The target was a Flavobacterium protein containing a late embryogenesis abundant (LEA-2) domain. Its site combined a strand and its neighbouring loops with a largely hydrophobic helical stretch. All structures and binding outcomes described here were computed, not measured.

Target sequence: MKTVLKVVGVAALATTLFAFKKKNDYTKVINEMDFKPDNISNVRLNGPQVLFDLAVRFTNRTDIDFDVFTAGVISLKKIRVFINNTYIGEANSNMTEISIPAYSSIVVQKILVASPMLQVLSELTTFENLNDFKNIKLEVVVEALGEVYVLEQPLQL

The starting design, a 64-residue minibinder: SRVEEDFDIVVKRTGAFPDPETRAEFKRLVVESAAELRAEGKSEDQITVRALIQMAKLIEEAAQ

Modelled complex:
Amino acid sequence: MKTVLKVVGVAALATTLFAFKKKNDYTKVINEMDFKPDNISNVRLNGPQVLFDLAVRFTNRTDIDFDVFTAGVISLKKIRVFINNTYIGEANSNMTEISIPAYSSIVVQKILVASPMLQVLSELTTFENLNDFKNIKLEVVVEALGEVYVLEQPLQL
Amino acid sequence: SRVEEDFDIVVKRTGAFPDPETRAEFKRLVVESAAELRAEGKSEDQITVRALIQMAKLIEEAAQ
């Protein structure tokens, strides 16, 4: 009986330490994650809104593999889009299947963004073409292990 | 054309170019610019964005 209780106690402790290690690893990856706009496509007008598809490049700058196959543990919740430091719109998501190996990048495609037409038009006067990403900033909201992280792209010079 | 429809939507939503003669001339300019870009081999996405940029600049200019 004592041996069985000791084995169960060790297994519970090992499980707890593994969970702490996973949380620490993911926190490090998220805090060191790079992201930037990769492409804007399928621009169209829909009533009072401009709709477009955004592709975002995520870069894992750590030696830790970032694996989000565990449903509901880690999810990409939202991407907020800014032009000339003005909020123009957001994409809402609950994507839970993002995997970014150590020191690697992935591109998340076809993120639908909807923005008020008046807002977009007022910011476009400084643009010369579609590929002018220098004035576009992203804010990414990730939920991981019960905590919410808000990451801002423009501080990643 | 897609650009013509987009121009009409922008006018409707912004109230821009209340003078019909000015509106017609600006619509013609935007449509011509789009046709030139298409002849250069630009994609429809590129043409749509460039047309919207042109419309935004015309709206700004007309407001001065």

The binder's first and third helices faced target residues S41 to P48 and M117 to F133. Each design was built on the baseline, the best sequence up to that point, and compared with it.

The first design carried R13L and K57Y, and its complex with the target was predicted to be far less tight than the baseline's. On the first helix, R13 had lain against target G47, P48 and M117; on the third, K57 had touched target T125. Both replacements exchanged flexible, charged side chains for more hydrophobic ones, but the resulting pose was too uncertain to explain the loss.

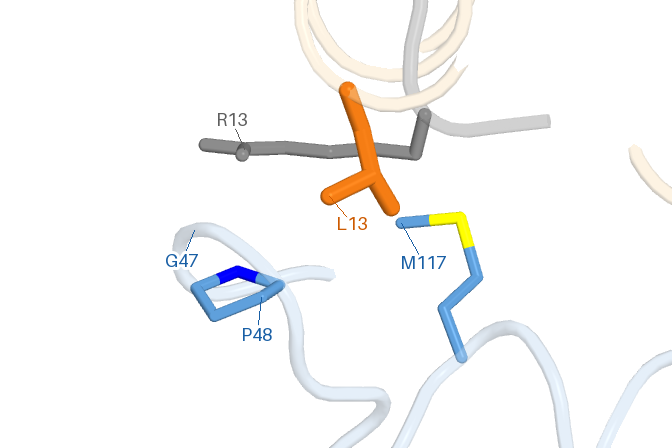
R13L beside target G47, P48 and M117, with the old side chain gray, the new one orange and target residues blue. Here and below, any dashes link polar atoms that lie close in one sampled model; the text follows the consensus of the predictions, so the two can differ.

Upon V49Y and I53N, the modelled complex formed much less readily. These third-helix positions had covered a hydrophobic patch, V49 meeting target V43 and L130, and I53 meeting target L124, F127 and N129. No reliable pose emerged. Tyrosine may have been too bulky, or asparagine too polar.

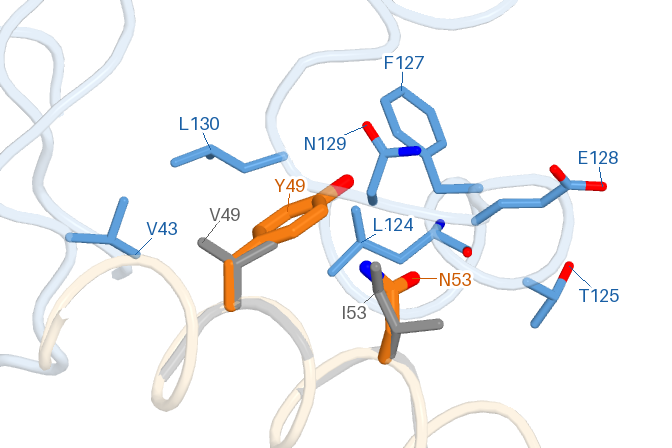
V49Y and I53N, laid onto the earlier pose, near target V43, L124, F127, N129 and L130.

With V10A and E60Y, the predicted association deteriorated sharply. V10 had rested on target L121, and E60 on target T125. Alanine offered less hydrophobic surface and tyrosine needed more room, though without a trustworthy pose neither could be blamed.

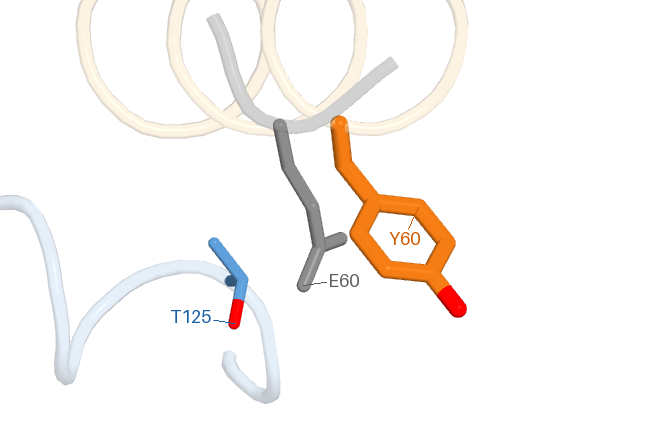
E60Y, laid onto the earlier pose, beside target T125.

The binder bearing I9L and D45V was expected to stick far worse than the baseline, and could not be placed with confidence. I9 had touched target L45, while binder D45, on the third helix, had contacted target S41 and hydrogen-bonded to the backbone of N42. Leucine was a conservative change, whereas valine had no polar side-chain atoms to offer that strand edge.

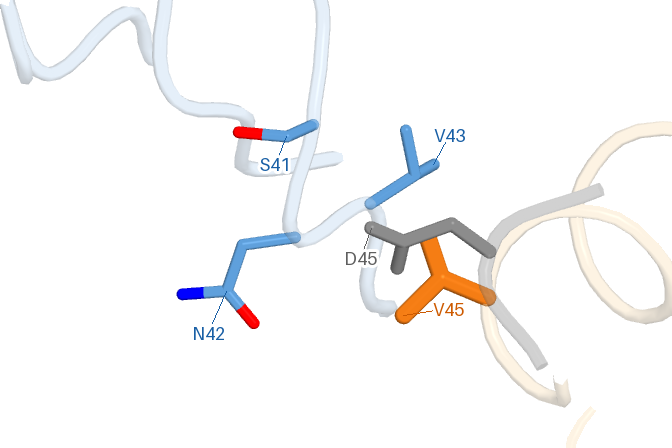
D45V, laid onto the earlier pose, near target S41, N42 and V43.

Judged against the baseline, R13K and A56G conferred greatly diminished predicted binding, with no settled pose. Lysine kept the positive charge beside target P48 and M117. Glycine removed the methyl group that had touched target L121 and may also have loosened the third helix.

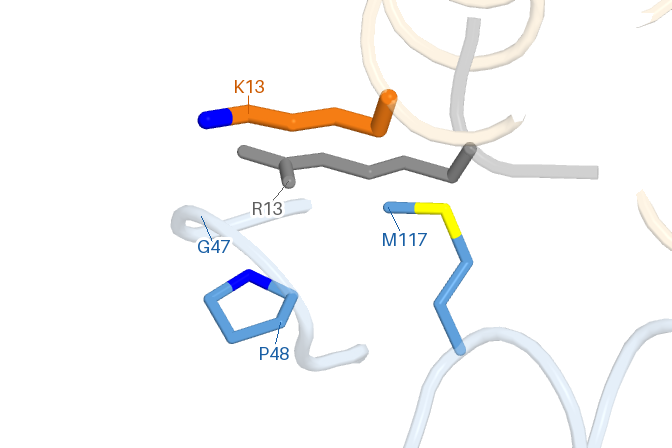
R13K beside target G47, P48 and M117.

The complex with the D45M and L52M variant was predicted to be less tight than the baseline's. The binder moved to a different site. Its M45 left the target strand for F18, and its M52, which as leucine had packed against target L45, met target L17, F18 and K21. The original site apparently suited this pair of methionines poorly.

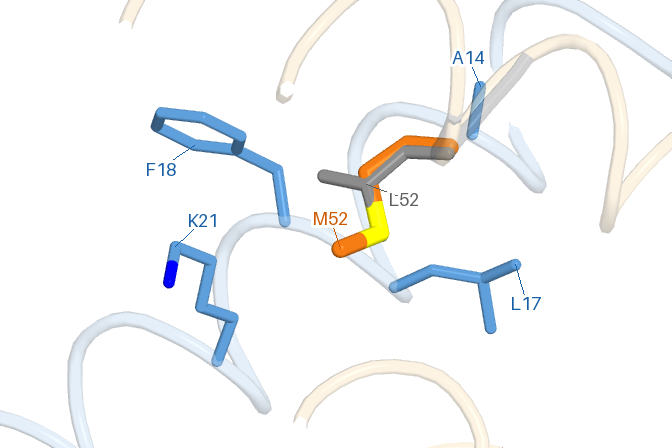
L52M near target A14, L17, F18 and K21, with the old binder laid onto the new pose.

Upon R2K and I9R, both on the first helix, the modelled complex formed more readily. K2 kept the hydrogen bond to the backbone of target V43, and R9 still lay on target L45, presumably through the aliphatic stem of arginine. Elsewhere, binder D45 gained packing and a backbone hydrogen bond with target V43, while binder R13 exchanged target G47 for L118. A snugger seat on the strand may have helped, although the two replacements could not be separated. Both were carried forward.

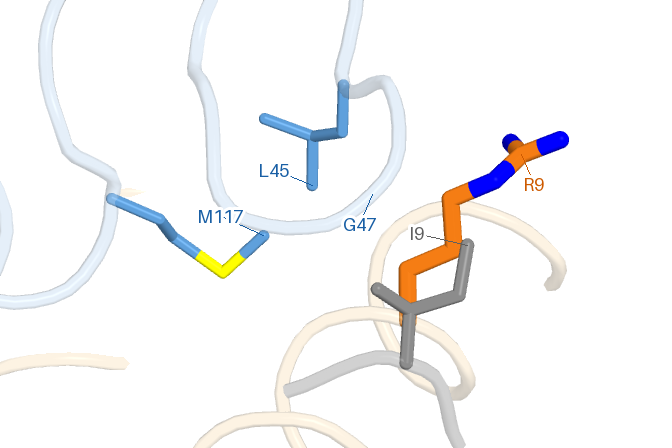
I9R near target L45, G47 and M117.

With R13E and Q46E, the predicted association improved. E13 lay against target G47, P48 and M117, giving up arginine's contact with L118, and binder R9 now reached G47 too. On the third helix, Q46 had touched target L157, whereas E46 only grazed L130. A few other contacts lapsed, so the interface did not clearly explain the gain. One possibility was that E13, a helical turn from R9, steadied the helix by replacing like charges with opposite ones. This design became the baseline.

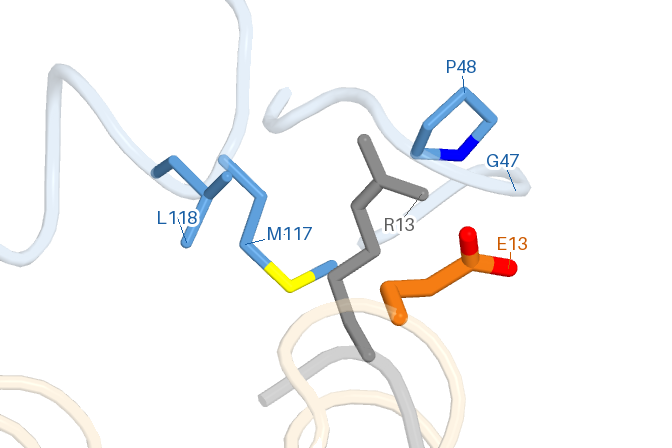
R13E beside target G47, P48, M117 and L118.

The binder bearing D45E and E46H was expected to stick far worse, and had no dependable pose. Binder D45 had been hydrogen-bonded to the backbone of target N42 and V43. Glutamate kept the charge but was one methylene longer, perhaps too long for that geometry. Histidine, meanwhile, removed the acid next to target L130.

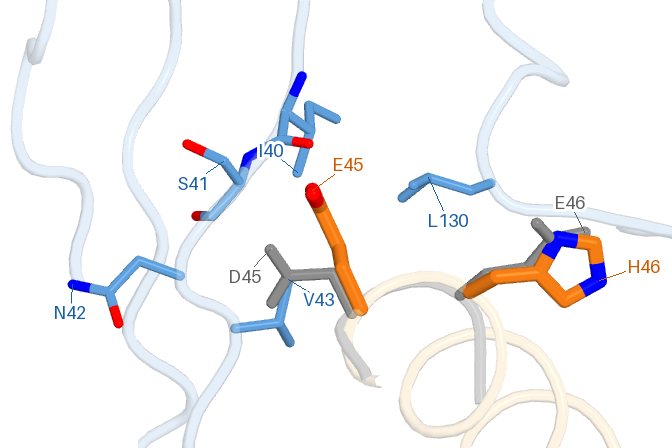
D45E and E46H, laid onto the earlier pose, near target S41, N42, V43 and L130.

Judged against the baseline, T22I and K57R conferred improved predicted binding. Position 22, on the second helix, made no lasting target contact as either residue. K57 had touched target T125 and hydrogen-bonded to the backbone of F127. R57 kept both interactions, adding a hydrogen bond to the T125 backbone and a salt bridge to target E128. A guanidinium group can serve several acceptors at once, which offered a plausible explanation, though T22I might have contributed through the binder's fold. Both entered the baseline.

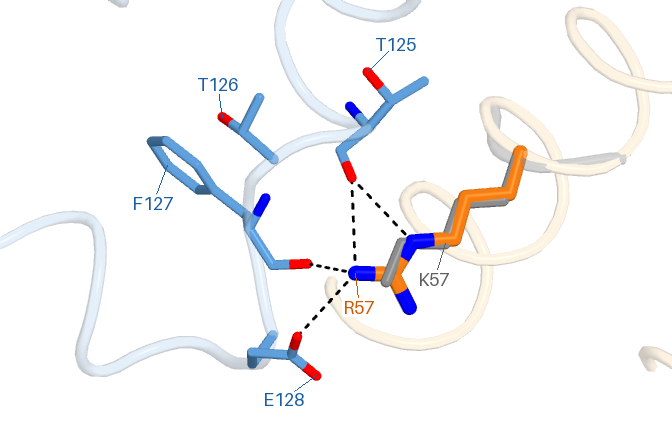
K57R beside target T125, T126, F127 and E128.

The complex with the T14Q and D45K variant was predicted to be far less tight. T14, on the first helix, had packed against target L118, and glutamine was longer and more polar. Lysine reversed the charge at binder position 45 and could not accept hydrogen bonds from the target backbone. The pose was too uncertain to show which mattered.

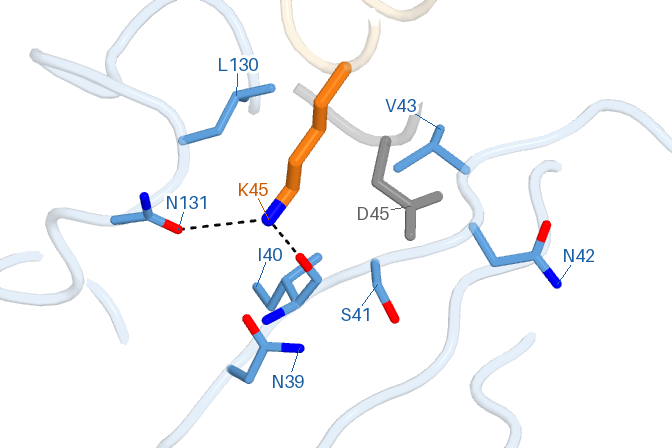
D45K near target S41, N42, V43 and L130.

Upon E46R and R50M, the modelled complex formed much less readily. In the current baseline, E46 packed against target L130 and hydrogen-bonded to its backbone; R46 bonded to the backbone of target L157 instead. M50 kept arginine's contact with target N129 and added L130, but binder I53 lost target E128 and N129, and R57 lost its packing on T125. The third helix seemed to have loosened its hold on this loop.

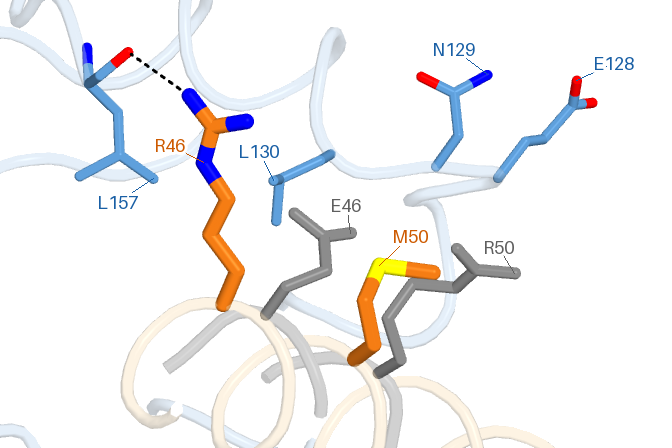
E46R and R50M near target E128, N129, L130 and L157.

With D6Y and E60I, the predicted association deteriorated markedly. Y6, on the first helix, kept aspartate's contact with target L45 and added R44, while I60 scarcely reached target T125, against which glutamate had packed. These modest changes did not account for so large a loss, although removing two acids may have upset the charge balance.

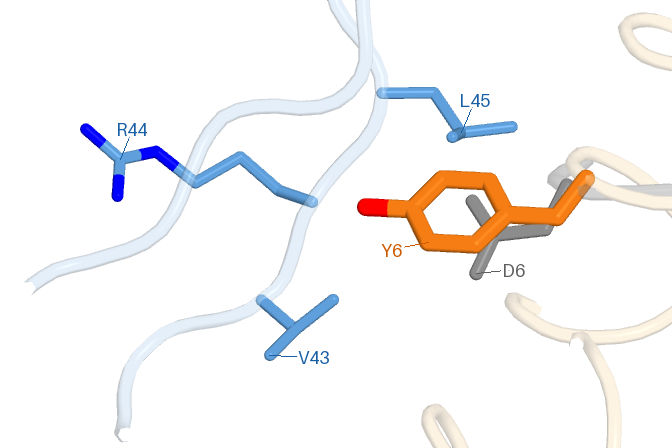
D6Y beside target V43, R44 and L45.

The binder bearing E13D and L52I was expected to stick far worse, and no credible pose was found. Aspartate shortened the side chain that had reached target G47, P48 and M117. Isoleucine moved the branch point of a residue seated against target L45 and L121. Either could have spoiled a close fit, and both favor helices less than the residues they replaced.

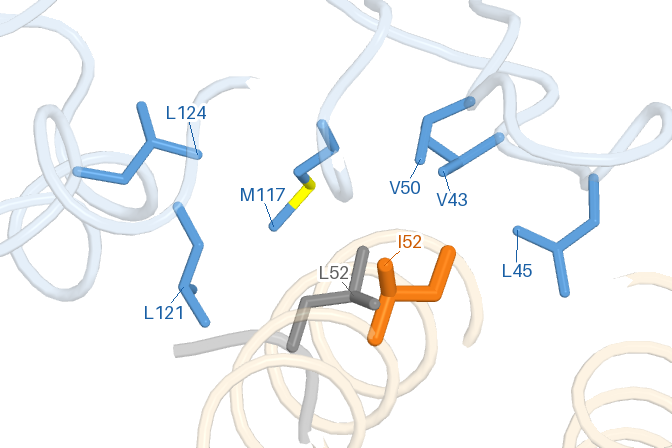
L52I near target V43, L45, L121 and L124.

Judged against the baseline, T14Y and D45F conferred greatly diminished predicted binding, again without a reliable pose. Aromatic rings replaced small side chains beside target L118 and the S41 to V43 strand edge. Crowding was possible at either position, and phenylalanine could not reproduce aspartate's hydrogen bonding.

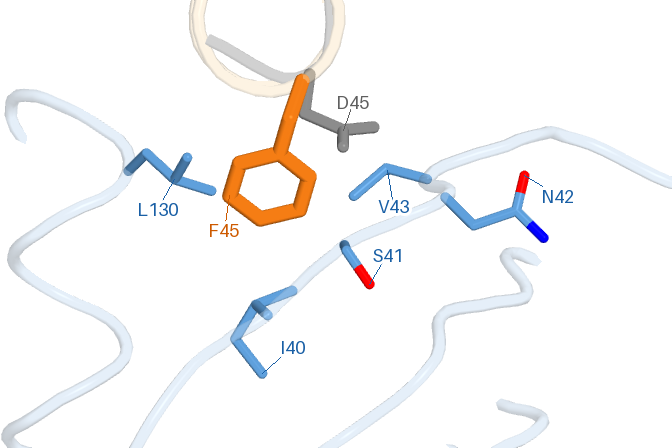
D45F, laid onto the earlier pose, near target S41, N42, V43 and L130.

The complex with the V49L and R57Y variant was predicted to be far less tight than the baseline's, and the binder shifted. L49 kept valine's contacts with target V43 and F133 but lost L130. Y57 merely packed against target F127, without arginine's backbone hydrogen bonds or salt bridge to E128. Binder V10 and E13 also lost target M117, and new contacts with target L118 and V50 apparently did not compensate.

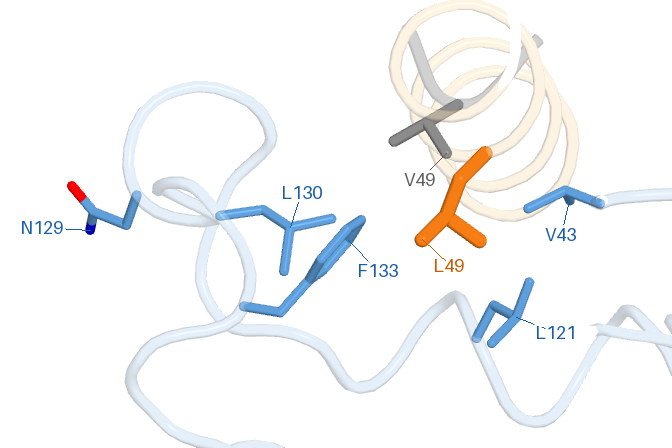
V49L near target V43, L121, L130 and F133.

The best design overall carried R2K, I9R, R13E, T22I, Q46E and K57R. It was predicted to bind far better than the starting design, with a confidently modelled interface.

Its sequence: SKVEEDFDRVVKETGAFPDPEIRAEFKRLVVESAAELRAEGKSEDEITVRALIQMARLIEEAAQ

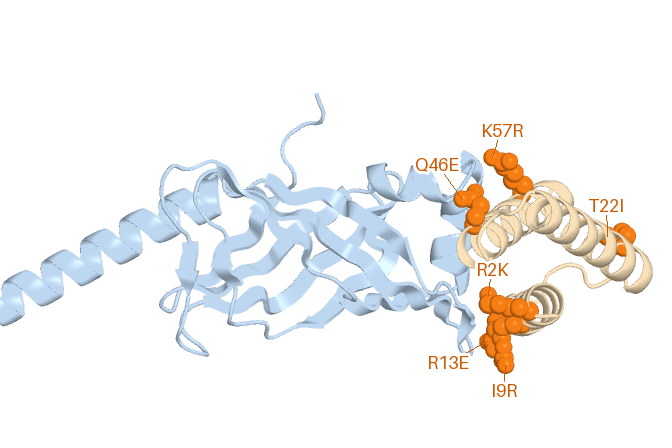
The final complex, with the target pale blue, the binder pale orange and side chains differing from the start as orange spheres.

The predictions favored a compact hydrophobic centre with polar anchors around it, although paired replacements left each individual preference an inference. At the centre, binder V49, L52, I53 and A56 covered target V43, L45, L121, L124, F127, L130 and F133, while binder V10 and T14 met target M117 and L118. Designs that enlarged, trimmed or reshaped these side chains all lost predicted binding.

Along the target's strand, the favored binder had K2 and D45 for backbone hydrogen bonds, with the short aspartate looking especially important: every design that replaced it fared worse, even with glutamate. Binder D6, R9 and E13 lined the stretch from target L45 to P48. Across the site, binder E46 engaged the backbone of target L130, R57 engaged the backbone of T125 and F127 and the charge of E128, and R50 and E60 flanked the loop. The predictions argued against introducing aromatic rings at the interface, exchanging these polar anchors for hydrophobic residues, or assuming that a chemically similar replacement would fit.